Student: The target is the bacterial tRNA (cytidine/uridine-2'-O-)-methyltransferase TrmJ.

Target sequence: MSQSNISIILVDTQLPENVGLSSRAMFNFGIEDLRIVSPKLKWPSEKAHAVAVDSHNIIKNAKVYKDLKEALSDIDYSVAFTARRRDMNKEIVSNEKLIDEINLKPKNQKIGIVFGGEASGLTNEHISLVSKCVSINTDDNFSSLNLSHAVTVFCYSFFRSLNKNTDISINNLDDEVNNGELLNFFSHLELELEERGFFEPIEKMDKMKQNIRNLFHRANLSGREVQTLRGIITALTKYEKTGKI

Starting minibinder: GDDDLDEEEKEELKKRIREYIPVIKKAAEKLAGMPPEIAFILGFLIEAAIERAEKDAEIADEDIRKEVEELKKEFEEKFLKDLQELLEEAFQ

Tutor: All structures and outcomes here are computed predictions, with nothing measured in a lab.

Student: What do V23I, A49T and A53M do to the binder?

Tutor: They are predicted to impair binding. On binder helix 2, Thr49 hydrogen-bonds to the backbone of target Leu236 and joins Met53 against target Tyr239. On helix 1, however, Ile23 only grazes target Ala235, while binder Tyr20 and Ala27 lose Leu236. The larger side chains may displace helix 1. The starting design stays.

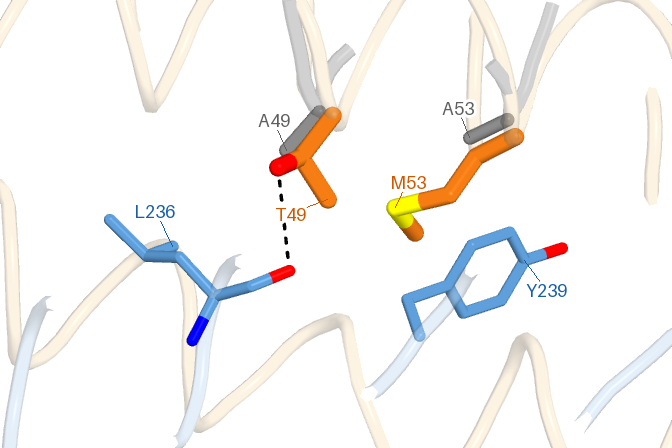
A49T and A53M near target Leu236 and Tyr239, with old side chains gray, new ones orange and target residues blue. These views use one predicted model apiece and draw its polar contacts as dashes; a bond that most other predictions lack is treated as absent in the text.

Student: What about L87K and A90L, on helix 3?

Tutor: This pair is predicted to improve binding. Neither position had a lasting contact; now Leu90 brushes target Asn211 and Leu215, while Lys87 remains free. Binder Phe40 and Phe91 also settle against target Phe198, suggesting an indirect benefit. Both replacements carry forward in the best design so far.

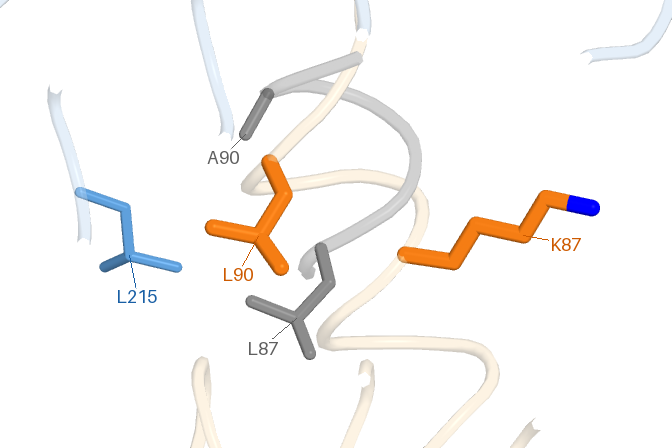
A90L and L87K, shown with target Leu215.

Student: And R16A, I17Y and I38G?

Tutor: Predicted binding is greatly impaired. On helix 1, Tyr17 rests against target Tyr239, but Ala16 loses arginine's hydrogen bond to that residue's backbone, and binder Arg52 and Asp56 let go of Tyr239. On helix 2, Gly38 lacks the side chain that covered target Phe216. Losses at either site could be responsible.

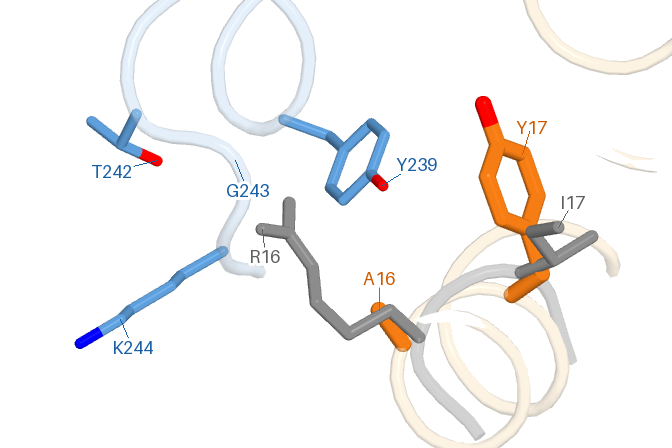
R16A and I17Y, with target Tyr239 and Gly243.

Student: How does the variant with I17T, Y20I and L42Y fare?

Tutor: It is predicted to impair binding. Tyr42, on helix 2, keeps leucine's partners, target Leu229 and Ile233, and adds Phe185, Leu189 and Ile232. Meanwhile, binder Ile20 gives up tyrosine's packing and hydrogen bond with target Leu236, and position 17 stays marginal. Wider contact at one position doesn't guarantee a better design.

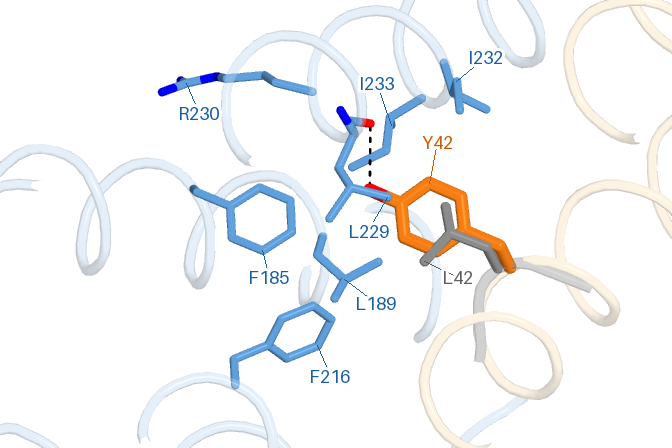
L42Y among target Phe185, Leu189, Leu229, Ile232 and Ile233.

Student: What happens with R16D, Y20Q and L90K?

Tutor: Binding is predicted to suffer. Gln20 preserves the hydrogen bond to target Leu236 but not the packing, and Asp16 loses the bond to target Tyr239. Lys90 leaves the surface, while binder Phe91 parts from target Phe198 and Met208. A charge at 90 may suit this largely nonpolar patch poorly.

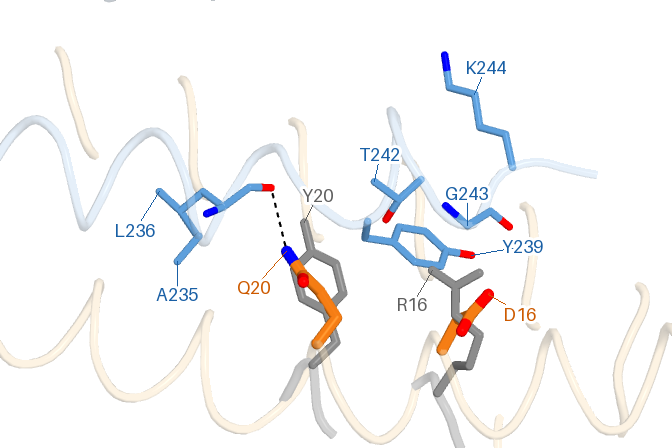
Y20Q and R16D, with target Leu236, Tyr239 and Gly243.

Student: What about I41W and F44V, on helix 2?

Tutor: They are predicted to impair binding severely. Trp41 trades target Leu189 for Phe216. Val44 still meets target Leu193 and Phe198 but no longer reaches Arg196. Tryptophan may be too bulky, or valine too short to replace a ring lying along arginine; the pair doesn't separate these possibilities.

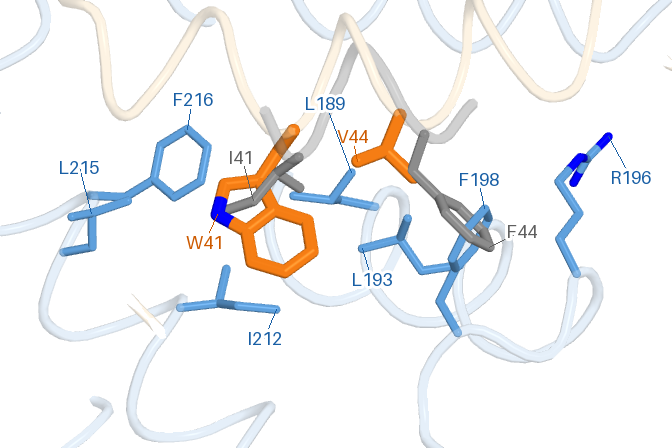
I41W and F44V amid target Leu189, Leu193, Arg196, Phe198 and Phe216.

Student: And I24H, F40V and R52F?

Tutor: The prediction is much weaker binding. His24, on helix 1, loses a faint contact with target Leu236, and Val40, on helix 2, falls short of target Phe198. Phe52 lies against target Tyr239 and Glu240 as arginine did, but offers the glutamate no positive charge. Any of these might contribute.

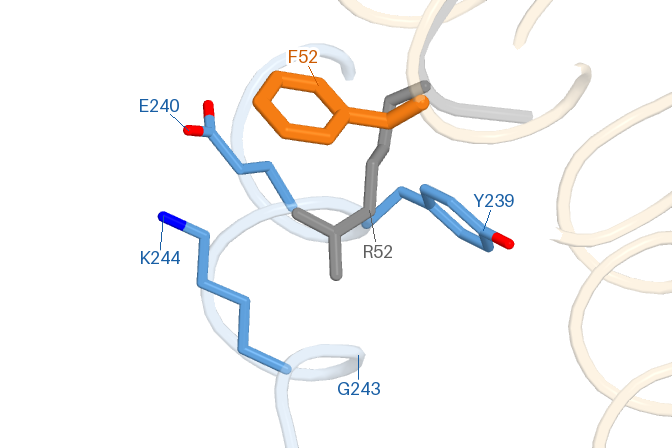
R52F beside target Tyr239 and Glu240.

Student: What comes of Y20M with E37D?

Tutor: Together they are predicted to impair binding sharply. Met20 still touches target Leu236 and Tyr239, but tyrosine's hydrogen bond is gone, and binder Asp56 stops packing against Tyr239. Asp37, on helix 2, keeps glutamate's contact with target Leu215. These modest changes don't fully explain so large a drop.

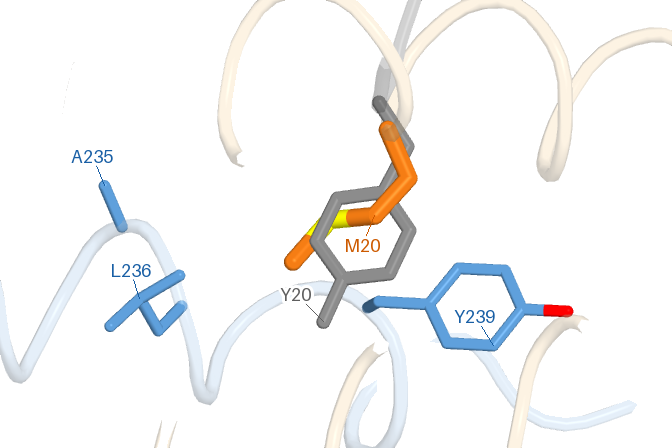
Y20M, with target Ala235, Leu236 and Tyr239.

Student: How about L13M and A48G?

Tutor: Predicted binding is impaired. Met13, on helix 1, loses leucine's hold on target Ile245. Gly48 lacks the methyl group that rested on target Arg196, and glycine's flexibility may also loosen helix 2. Binder Arg16 loses its hydrogen bond to target Tyr239 as well.

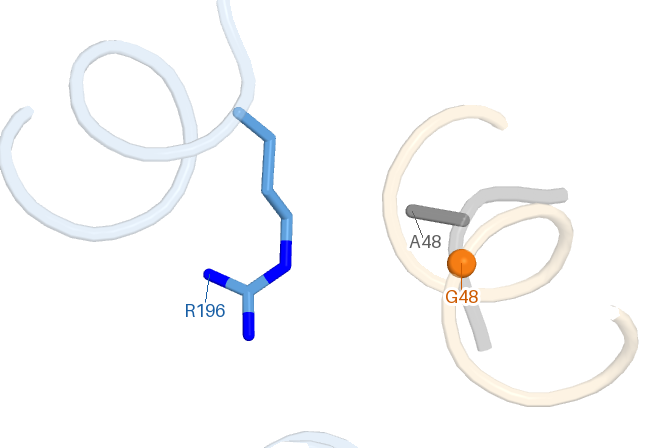
A48G, shown with target Arg196.

Student: What do I17S, F44H and A48V do?

Tutor: This variant is predicted to impair binding. His44 keeps phenylalanine's partners and adds a hydrogen bond to the backbone of target Arg196, which Val48 also touches. Ser17 loses a light contact with target Tyr239. Binder Arg52 now sits near Arg196, so charge repulsion may contribute, as may placing polar histidine against target Leu193 and Phe198.

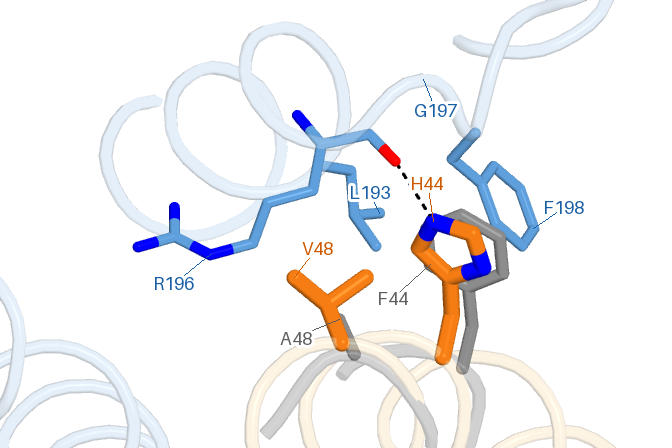
F44H and A48V near target Leu193, Arg196 and Phe198.

Student: And L42Y, R52F and D56M, all on helix 2?

Tutor: They are predicted to impair binding heavily. The binder can't be placed reliably, so its new contacts are unknown. Previously, Leu42 sat against target Leu229 and Ile233, Arg52 lay beside target Glu240, and Asp56 hydrogen-bonded to target Tyr239. Losing both charged side chains is a plausible cause.

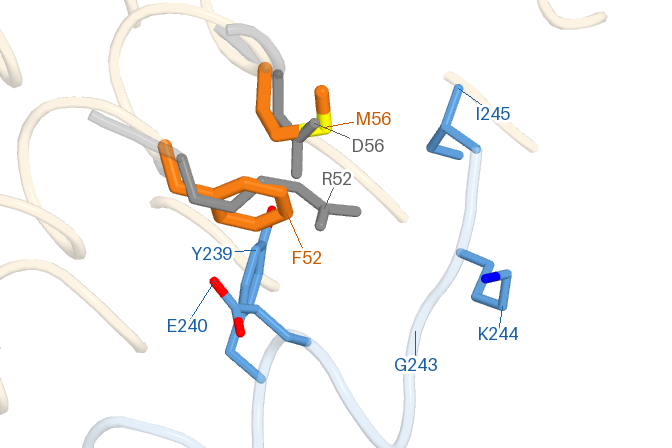
R52F and D56M overlaid on the earlier design's pose, with target Tyr239 and Glu240.

Student: What is the effect of L42A and F91N?

Tutor: A large loss of binding is predicted. Ala42 hardly reaches target Leu229 and loses Ile233. Asn91 gains a backbone hydrogen bond with target Lys204 but abandons Phe198 and Ile212. Both replacements remove hydrophobic surface, probably more than that bond can offset.

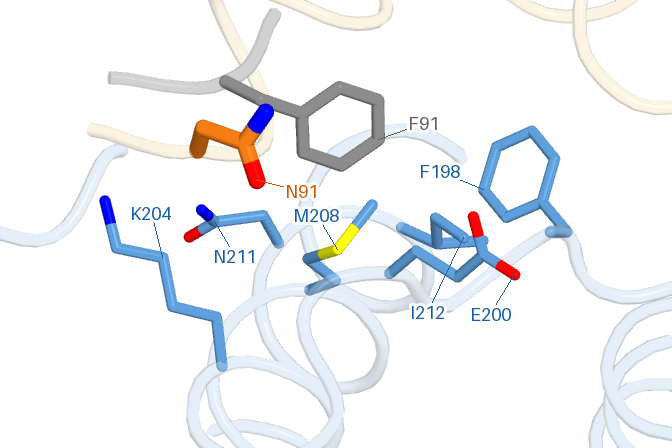
F91N, with target Phe198, Lys204, Met208 and Ile212.

Student: What about L45F, A53M and F91R?

Tutor: These are predicted to improve binding. Phe45, on helix 2, retains target Glu192, Leu193 and Ile233 and adds Leu189, Arg196, Leu236 and Thr237, apparently filling the groove between two target helices better than leucine. Met53 reaches target Tyr239, which alanine did not. Arg91 sheds some of phenylalanine's packing but keeps target Met208 and hydrogen-bonds to the backbone of Glu200. No replacement can be credited alone, and all three join the best design so far.

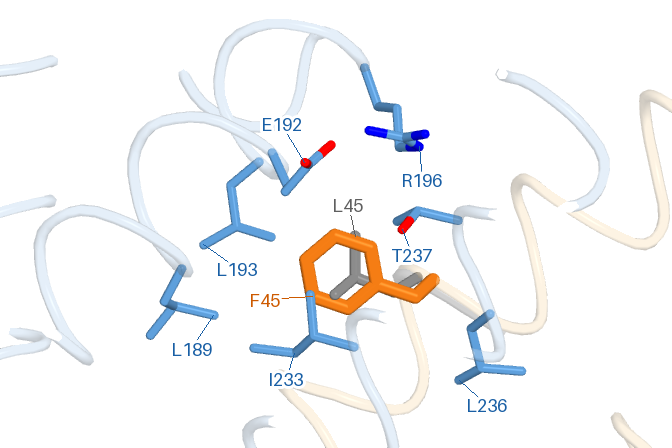
L45F among target Leu189, Leu193, Arg196, Ile233 and Leu236.

Student: How do Y20M, I38V and I41V compare with that?

Tutor: Predicted binding is essentially unchanged, so they aren't kept. Met20 loses hydrogen bonds to target Ala235 and Leu236. Val38 holds target Phe216 and Leu229 but releases Leu215 and Leu221, while Val41 moves from target Ile212 to Leu189 and Phe216. A new salt bridge from binder Glu37 to target Arg218 may compensate. The earlier drop with Y20M may therefore reflect E37D or the different surrounding sequence.

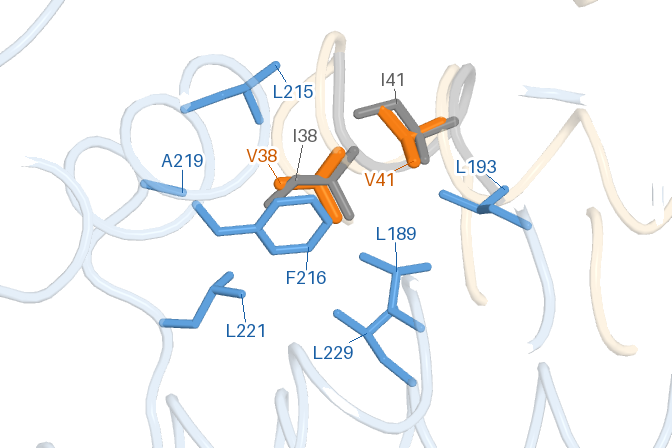
I38V and I41V, with target Leu189, Leu215, Phe216 and Leu229.

Student: And F45Y, A48S and L90Y?

Tutor: They are predicted to impair binding greatly. Tyr45 keeps the ring's contacts and hydrogen-bonds to the backbone of target Leu189, and Ser48 bonds to target Glu240. But where Leu90 had come to nestle among target Phe198, Met208, Asn211 and Ile212, Tyr90 meets only Leu215. That loss may matter, and burying a hydroxyl at 45 may cost more than its bond returns.

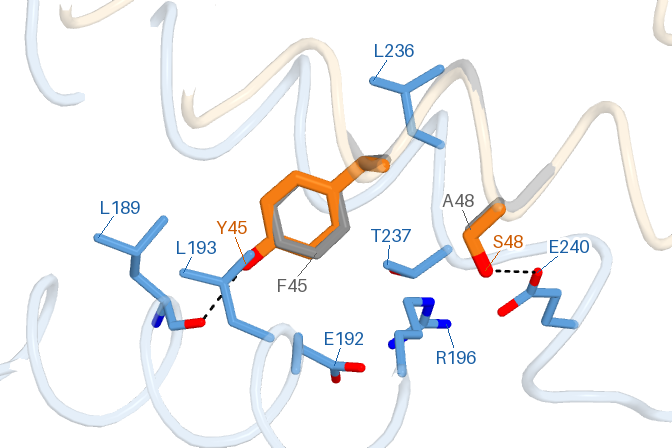
F45Y and A48S near target Leu189, Arg196 and Glu240.

Student: What do L42M and A49T do?

Tutor: They leave predicted binding about level and aren't adopted. Met42, nonpolar like leucine, keeps target Leu229 and Ile233 and adds Ile232. Thr49 again hydrogen-bonds to the backbone of target Leu236 while binder Tyr20 loses its bond there, which looks like an exchange with no net gain.

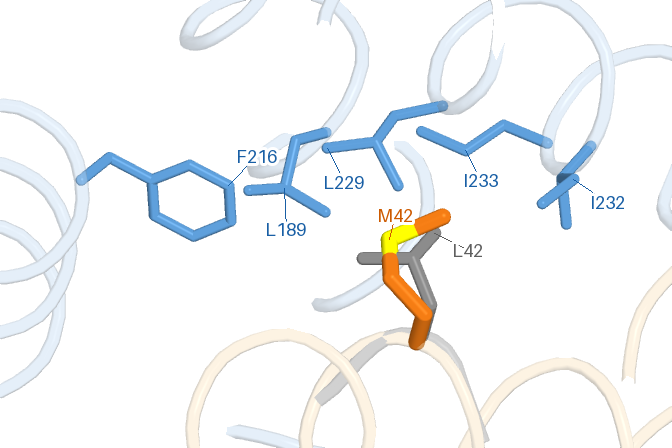
L42M beside target Leu229, Ile232 and Ile233.

Student: Which design is best overall?

Tutor: The one carrying L45F, A53M, L87K, A90L and F91R. It is predicted to bind far better than the start, with a confidently modelled interface.

Final sequence: GDDDLDEEEKEELKKRIREYIPVIKKAAEKLAGMPPEIAFILGFFIEAAIERMEKDAEIADEDIRKEVEELKKEFEEKFLKDLQELKEELRQ

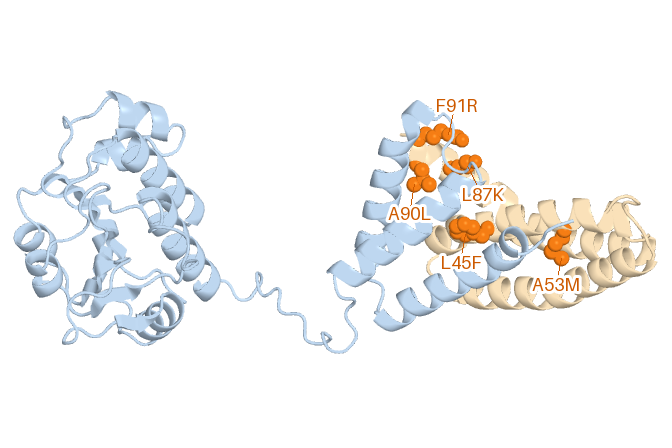
The final complex, with the target pale blue, the binder pale orange and side chains that differ from the start as orange spheres.

Student: So what does this target want from a binder?

Tutor: The predictions favor a hydrophobic face on helix 2: phenylalanines at 44 and 45 against target Leu193 and Arg196, medium-sized nonpolar side chains at 38, 41 and 42, and alanine at 48. Around target Tyr239, they favor binder Arg16, Tyr20, Arg52, Met53 and Asp56, mixing packing with hydrogen bonds. Near target Phe198 and Met208, they favor binder Leu90, flanked by Lys87 and Arg91 bonding to the target's backbone.

Because replacements came in groups, the warnings are inferences. The predictions disfavor variants that cut interface side chains down to glycine or alanine, put polar rings at 44, 45 or 90, place bulky aromatics at 41 or 42, or remove the charges at 52 and 56. An added hydrogen bond does not reliably make up for lost nonpolar fit.